# Nanobody mutations against a Kangiellaceae NUDIX hydrolase

The target is a NUDIX hydrolase from Kangiellaceae: MSTMITLEQIQQALDAADEITPRTAKLRPSAVLVPLIQKANGLHILLTQRSEHLRHHAGQISFPGGSMDDTDNDLVHTALRETEEEVGIPQTDIEVLGKLPLQPTGSGFLIQPVVGILPDNVELVLCQDEVSSAFEAPLDFMFNPDNQIHSYREYGGKNYSIYSIPYDGWNIWGATANIIVKFSQLINHSAYIDKL

The starting nanobody, numbered sequentially rather than by an antibody scheme: EVQLVESGGGVVQPGGSLRLSCAASGFNLDEYFMSWVRQAPGKGPEWVSSISEFLGLRLYADSVKGRFTISRDNSKNTLYLQMNSLRPEDTALYYCARDLLGRRKLRFDYSSQGTLVTVSS

Modelled complex:
């Protein structure tokens, strides 16, 4: 029987990773929340579908989040504020575990992913202008490399990795898939240290 | 066609330094998670350090943190391990590996043969 991913394992992996990548000054700062929910059958991750009315990335699967604004003290605050706005979860109900490596986008933003725990009993209130639906996906599924479809796109003579994760009729791709894959690689690396 | 060829091992005194190299052919280093692993005589393998362009991270085992530095040179497709402040317990066979992190139930799909590092007075 495979071992379920635990919050303790996640915390240890995030602590090991926190110290490393300087932000590039050329991209605009943004943040997302990577929202975890503990269920009886394991951890789940909350994802949203962007409204079809949005100017960018309409209808894509994404994490809640957005651009840093003048009211934010840091990018953790950005992630929490945008999550409350988009899906109705009070900032004070989210326990922040740490940060993942920065994720550049083709749209000129640099995303700071922030990992947080949601309450078991959270009820969502979707901002219909921004989010058309939300769903929870098992972390075991999302982190399994066999479910992560890897391909390359050529640009400027170099290959760039792209990922997609099909789940329950949804297709997670782009920056969202990259964040999930990076998270999974950090966790899997930590798990495999002891199994050499 | 994939090959990993390491070099730079040898005998040094405690407190000394060595730099290990791992030249890759048949693939581009920056597309993979790459690791240094060591195996001391009579012991199982021990992860030492990893580098990933995709993660944008360098990672170290607690036993070597602050003393060892992993790096790479993409123009030479070569991975390095700079080892400073060496101790007798660092004595081991060191090899580099392309790390799959458990994909397809494999940790490593390709490894170098290894270079011996001996730290003794």
């Amino acid at each position: 029987m495979s071992t379920m991913i635990t919050l303790e394992q996640i915390q240890q992996a995030l602590d090991a990773a926190d110290e490393i990548t300087p932000r590039t000054a050329k991209l605009r700062p943004s943040a997302v929340l990577v929202p975890l929910i503990q269920k009886a059958n394991g951890l789940h991750i909350l994802l949203t579908q962007r409204s079809e009315h949005l100017r960018h990335h309409a209808g894509q699967i994404s994490f809640p989040g957005g651009s840093m604004d003048d009211t934010d003290n840091d990018l953790v605050h950005t992630a929490l504020r945008e999550t409350e706005e988009e899906v109705g979860i009070p900032q004070t109900d989210i326990e922040v575990l740490g940060k993942l490596p920065l994720q550049p986008t083709g749209s000129g933003f640099l995303i700071q992913p922030v990992v947080g725990i949601l309450p078991d009993n959270v009820e969502l209130v979707l901002c219909q202008d921004e989010v058309s639906s939300a769903f929870e996906a098992p972390l075991d599924f999302m982190f399994n490399p066999d479910n992560q479809i890897h391909s390359y796109r050529e640009y400027g003579g170099k290959n760039y990795s792209i990922y997609s994760i099909p789940y329950d009729g949804w297709n997670i791709w782009g920056a969202t898939a990259n964040i999930i894959v990076k998270f999974s690689q950090l966790i899997n690396h930590s798990a495999y240290i002891d199994k050499l | 066609e994939v090959q990993l060829v390491e070099s730079g091992g040898g005998v040094v005194q405690p407190g000394g330094s060595l730099r290990l190299s791992c030249a890759a052919s048949g693939f581009n280093l920056d597309e993979y998670f790459m690791s240094w692993v060591r195996q001391a005589p009579g012991k199982g393998p021990e992860w030492v350090s990893s580098i990933s362009e995709f993660l944008g991270l360098r990672l170290y085992a607690d036993s070597v943190k602050g003393r060892f530095t992993i790096s790479r040179d993409n123009s030479k497709n070569t991975l390095y391990l700079q080892m400073n402040s060496l101790r007798p317990e660092d004595t081991a066979l060191y090899y580099c590996a392309r790390d799959l992190l458990g994909r397809r139930k494999l940790r490593f799909d390709y490894s170098s043969q290894g270079t011996l590092v001996t730290v003794s007075s």

All structures and effects on binding here are a prediction model's estimates, not measurements.

1. Applied to this binder, E31M in CDR1 is predicted to be detrimental to binding. Glu31 rests against the target's Tyr152, whereas methionine finds no steady partner. The added hydrophobicity seems to buy nothing with no surface to bury it against.

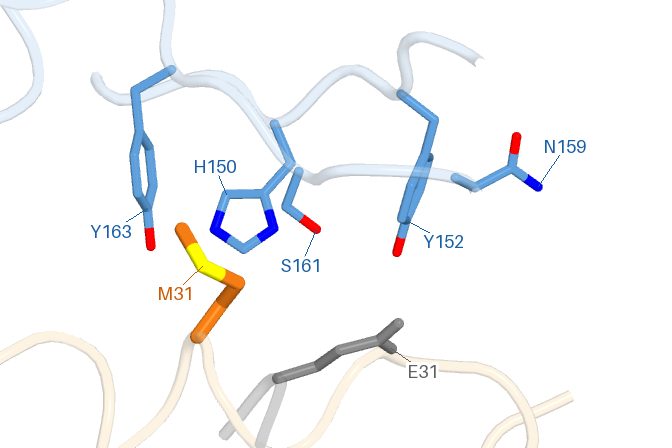
E31M is shown near target Tyr152 and Tyr163, with the old side chain gray, the new one orange and target residues blue. Dashes in these pictures mark polar contacts in a single prediction; only those that persist from model to model count as bonds in the text.

2. Here R103G, in CDR3, lowers predicted binding. Arg103 lies against the target's Pro145, which glycine only grazes. The pose shifts, and other contacts go, including the backbone hydrogen bond between binder Phe54 and target Lys182. The long side chain may help hold the nanobody's orientation.

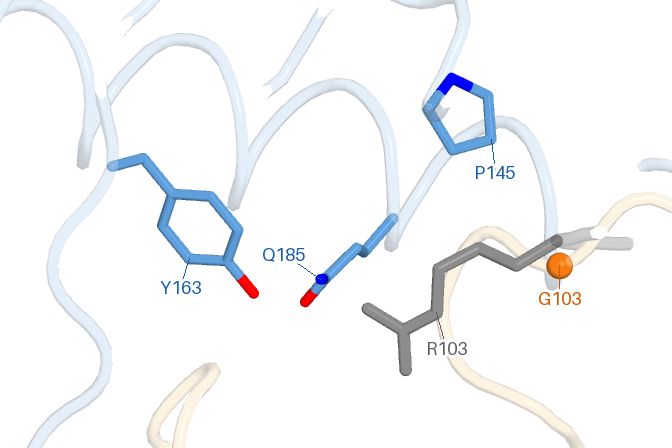
R103G is shown with target Pro145, Tyr163 and Gln185.

3. Swapped into the parent sequence, the CDR3 mutation R107G boosts predicted binding. Arg107 hydrogen-bonds to the backbone of target Tyr192 and leans on that residue and Leu196, while glycine merely brushes Tyr192. A few other contacts lapse too, but binder Leu55 and Leu57 now reach target Leu186, and binder Asp99 hydrogen-bonds to target His189. Removing bulk probably lets the nanobody settle better against this helical surface. R107G is carried forward.

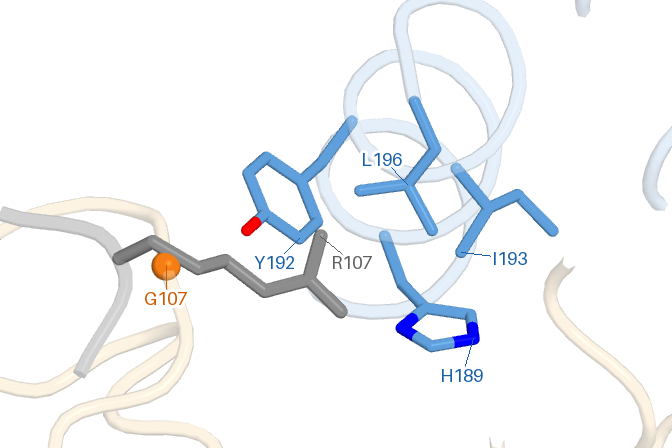
R107G is shown with target His189, Tyr192, Ile193 and Leu196.

4. Against the target, the L106G variant is predicted to perform about on par with the parent sequence. This CDR3 leucine contacts target Asn188, whereas glycine just skims Tyr192, and binder Leu59 picks up target Ala16. The leucine's contact looks dispensable, but the mutation is not kept.

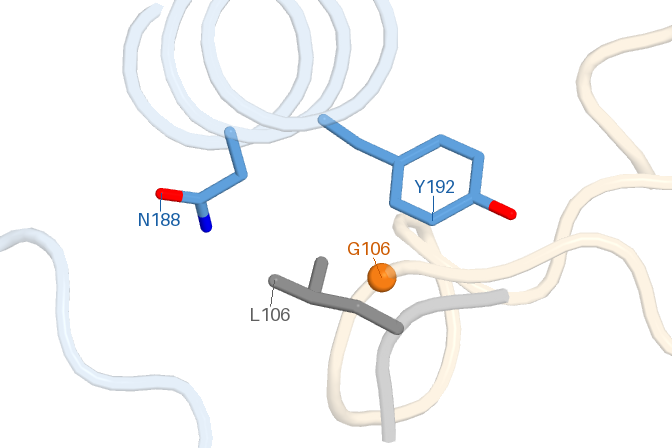
L106G is shown with target Asn188 and Tyr192.

5. After L57R in CDR2, the predicted affinity is far lower. Leu57 sits among the target's Ala17, Glu19, Pro101 and Leu186. The arginine variant cannot be placed reliably, so there are no new contacts to read. A long, charged side chain presumably suits this largely nonpolar patch poorly.

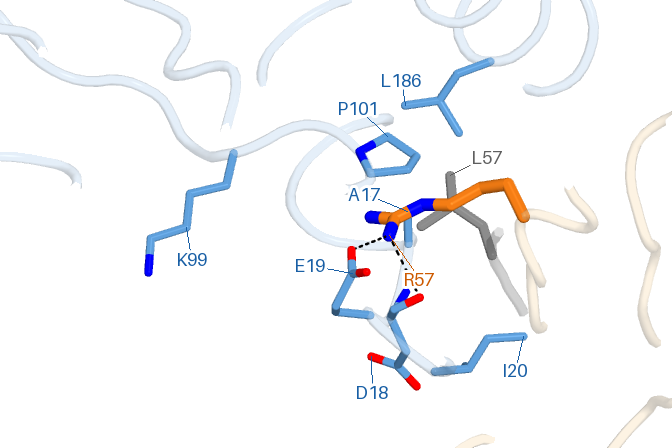
L57R is shown with target Ala17, Glu19, Pro101 and Leu186.

6. R58T, at the end of CDR2, is predicted to be detrimental to binding. Arg58 makes a main-chain hydrogen bond with target Asp18 and lies along Ile20. Threonine retains only a glancing contact with Ile20, and the pose shifts. New hydrogen bonds form elsewhere, but binder Ile51 loses target Ile20, and binder Phe54 loses target Tyr163 and Val181. Arg58 appears to keep the loop in register.

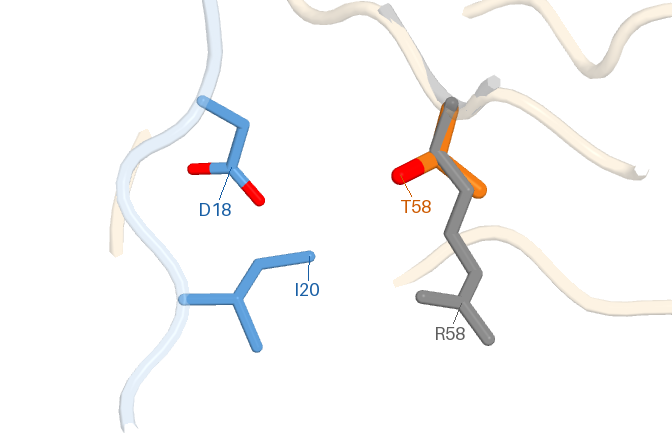
R58T is shown with target Asp18 and Ile20, the old binder laid onto the new pose.

7. Here L57V raises predicted binding. Valine keeps target Ala17 and Pro101 while giving up Glu19 and Leu186. Nearby, binder Leu59 gains target Ala16, and binder Leu55 leaves target Gln185. A compact, β-branched hydrophobe may fit this spot more comfortably, even though it touches less. L57V joins R107G in the parent sequence.

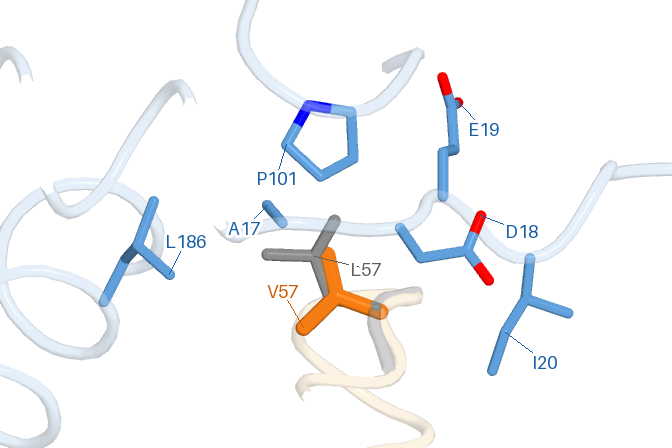
L57V is shown with target Ala17, Glu19, Pro101 and Leu186.

8. Swapped into this new parent sequence, L106G leaves predicted binding essentially unaltered. Leu106 now has no steady target contact, and glycine only brushes target Asn188 and Tyr192. Binder Leu55 regains target Gln185 without evident benefit. The side chain seems to matter little in either background, and Leu106 stays.

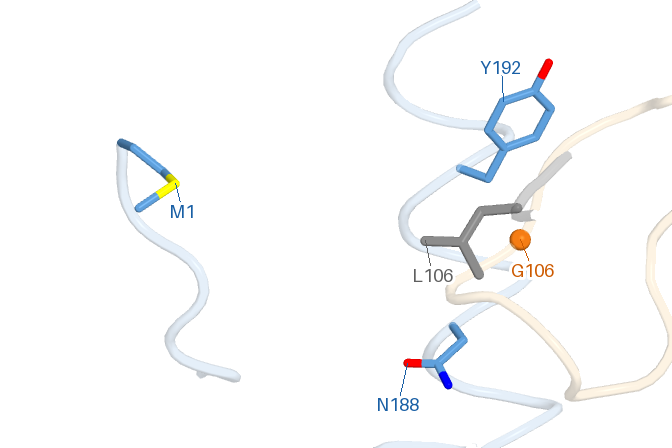
L106G is shown with target Met1, Asn188 and Tyr192.

9. The CDR2 variant F54W is predicted to perform better than the parent sequence. Both rings lie against the target's Tyr163, Val181, Lys182 and Gln185, and both residues make the backbone hydrogen bond to Lys182. With the partners unchanged, the likely explanation is that the larger indole covers the site more fully. Binder Arg58 also closes on target Asp18, and binder Asp99 presses against target His189 as binder Leu59 and Leu101 leave it. F54W is carried forward.

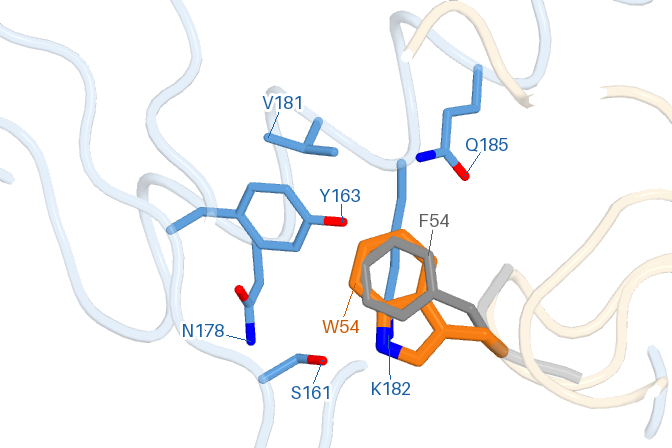
F54W is shown with target Tyr163, Val181, Lys182 and Gln185.

10. After G56T in CDR2, the computed affinity is far lower. Gly56 makes a main-chain hydrogen bond with target Ile20. Threonine loses it and only grazes the target's Asp18, Ile20 and Leu102. Binder Arg58 also loses its salt bridge to target Asp18, though another forms between binder Asp30 and target Lys158. Pairing the backbones probably requires glycine's small size or conformational freedom.

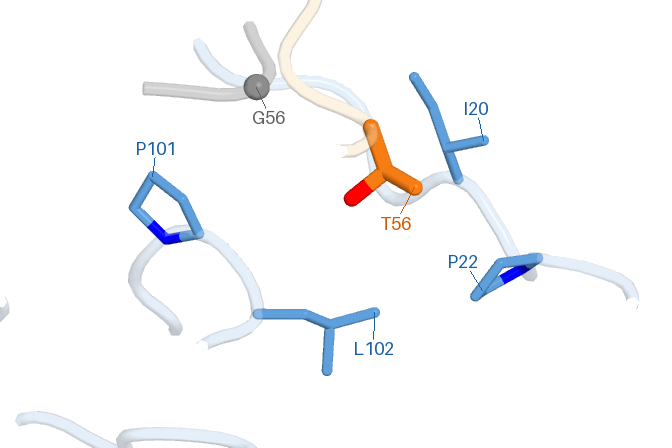
G56T is shown with target Ile20, Pro22, Pro101 and Leu102.

11. Applied to this binder, the reversion V57L is predicted to weaken binding. Leucine keeps target Pro101 but trades Ala17 for Leu186, and binder Arg58 no longer nestles against target Asp18. Gains elsewhere, including a hydrogen bond from binder Trp54 to target Gln185, do not compensate. As in step 7, the shorter side chain seems to seat the loop better.

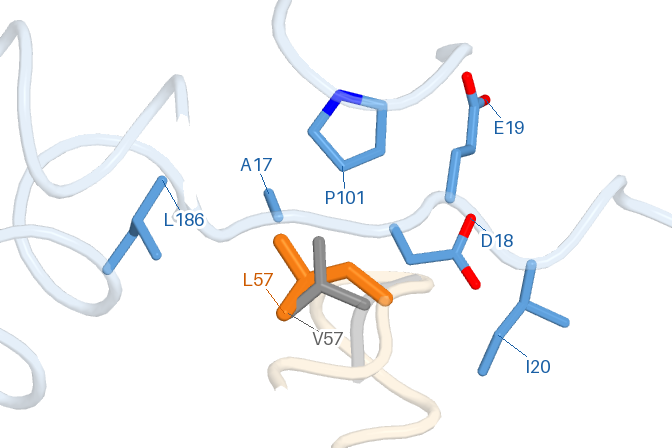
V57L is shown with target Ala17, Asp18, Pro101 and Leu186.

12. Here W54L sharply lowers predicted binding. Tryptophan's broad packing and backbone hydrogen bond give way to a marginal contact with target Lys182. The damage spreads along CDR2, where Val57 loses target Ala17 and Arg58 loses its salt bridge to target Asp18. Hydrophobicity alone apparently cannot stand in for a wide, flat ring.

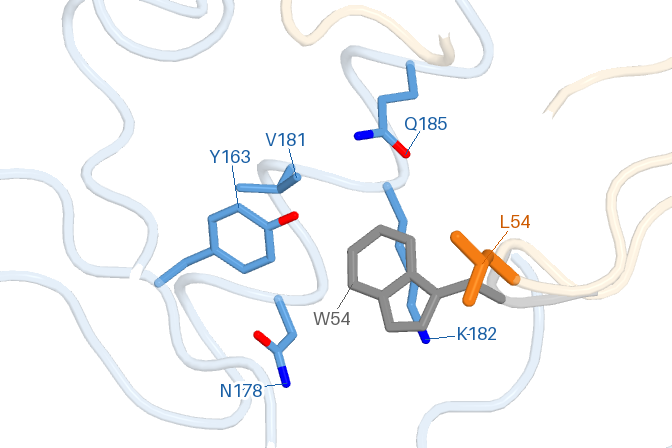
W54L is shown with target Tyr163, Val181, Lys182 and Gln185.

13. Swapped into the parent sequence, S35D, on the strand leaving CDR1, impairs modelled binding. Neither serine nor aspartate does more than graze target His189. However, binder Asp99 loses its hydrogen bond and packing with that histidine, which meets binder Trp47 and Leu59 instead. A second carboxylate nearby may push Asp99 out of place.

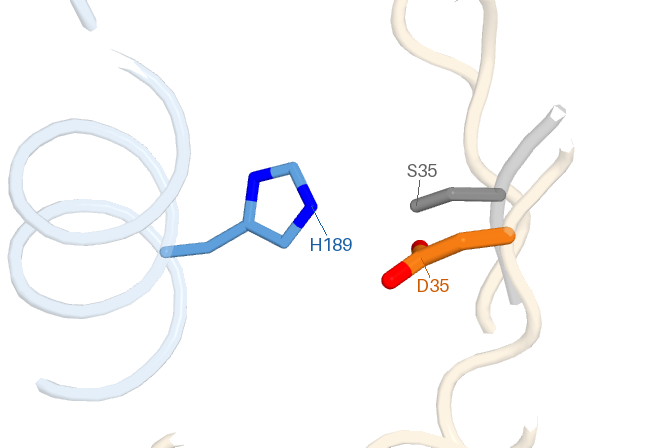
S35D is shown with target His189.

14. Against the target, W54Q is expected to perform worse than the parent sequence. Glutamine gives up tryptophan's contacts and scarcely reaches target Lys182, while binder Arg58 loses its packing against target Asp18. This again suggests a need for an aromatic ring. Unlike in step 12, the salt bridge to Asp18 survives, which may explain the milder loss.

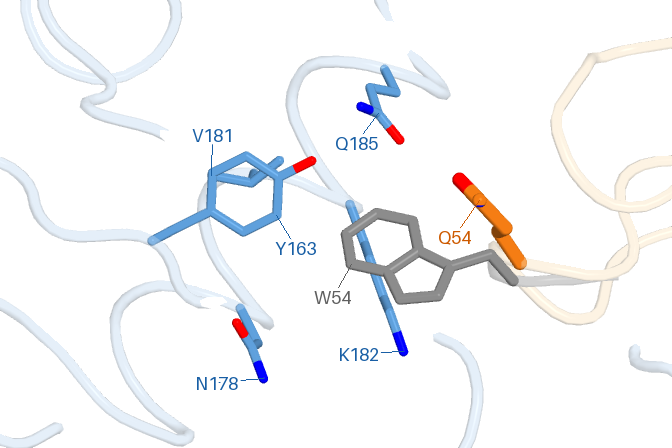
W54Q is shown with target Tyr163, Val181, Lys182 and Gln185.

15. After V57T, the predicted affinity is far lower. Threonine has nearly valine's shape, with a hydroxyl replacing a methyl. It hydrogen-bonds to the backbone of target Asp18 but abandons Ala17 and Pro101, and binder Arg58 stops lying against Asp18. The site evidently favors nonpolar packing over an extra hydrogen bond.

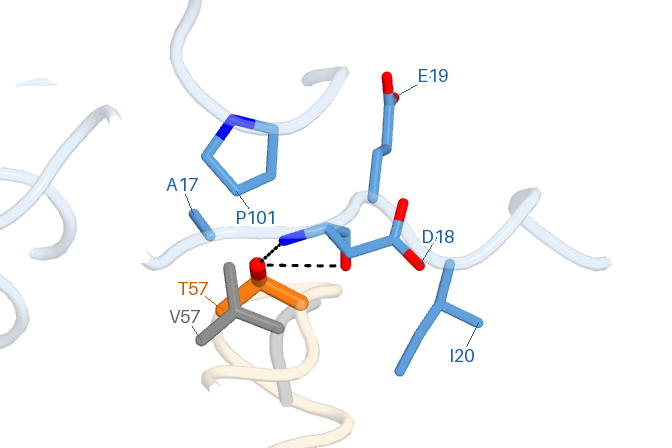
V57T is shown with target Ala17, Asp18 and Pro101.

16. Applied to the current parent sequence, R58T is predicted to be severely detrimental to binding. Arg58 now has a salt bridge, a main-chain hydrogen bond and close packing with target Asp18, and it also contacts Ile20. Threonine hardly reaches Asp18. The pose shifts, pulling binder Ile51 off target Ile20 and binder Trp54 off target Lys182. The penalty exceeds that in step 6, plausibly because the arginine now does more.

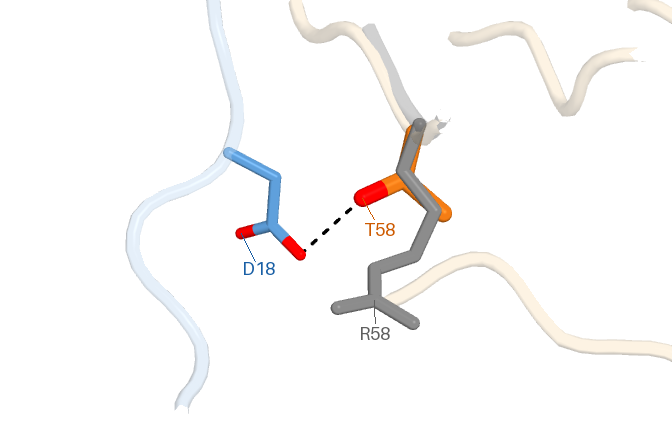
R58T is shown with target Asp18, the old binder laid onto the new pose.

17. Here G107V lowers predicted binding. Valine sits against target Tyr192, which glycine only skims. Meanwhile, target His189 loses its packing with binder Asp99 and meets binder Trp47 and Leu59. Arginine and valine both touch more than glycine here yet fare worse, suggesting that a side chain disturbs the fit around His189.

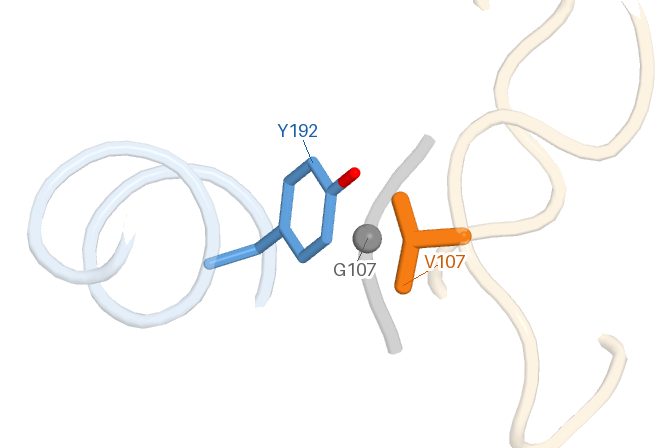
G107V is shown with target Tyr192.

The best design is that of step 9, R107G+L57V+F54W. It is predicted to bind far better than the start, and its interface is modelled with confidence.

Its sequence is: EVQLVESGGGVVQPGGSLRLSCAASGFNLDEYFMSWVRQAPGKGPEWVSSISEWLGVRLYADSVKGRFTISRDNSKNTLYLQMNSLRPEDTALYYCARDLLGRRKLGFDYSSQGTLVTVSS

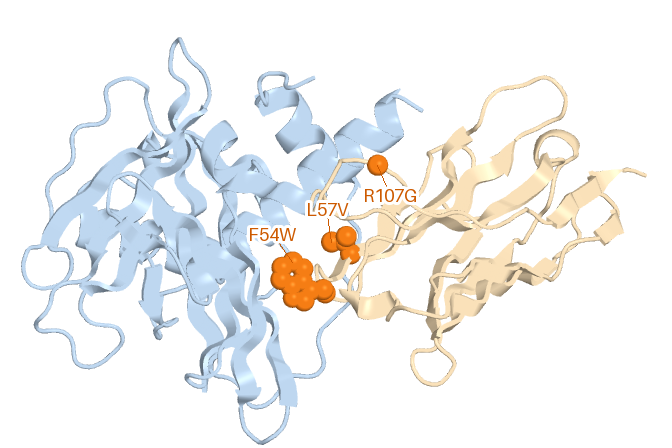
The final complex is shown with the target pale blue, the binder pale orange and the R107G+L57V+F54W positions as orange spheres.

The predictions favor a binder whose CDR2 carries the interface. Position 54 wants a large aromatic, preferably tryptophan, against target Tyr163, Val181, Lys182 and Gln185. Position 57 wants a compact hydrophobe, valine, against target Ala17 and Pro101. On either side, Gly56 and Arg58 pair with the target backbone at Ile20 and Asp18, and the arginine adds a salt bridge. In CDR3, the predictions favor keeping Asp99 on target His189 and Arg103 on target Pro145, with glycine at 107. Position 106 accepts leucine or glycine, and in CDR1 glutamate is preferred to methionine at 31.

They argue against leucine or glutamine at 54, threonine at 56 or 58, polar or longer side chains at 57, aspartate at 35 and bulk at 107. An added contact appears to be a poor trade if it unseats CDR2 or disturbs the arrangement around the target's His189.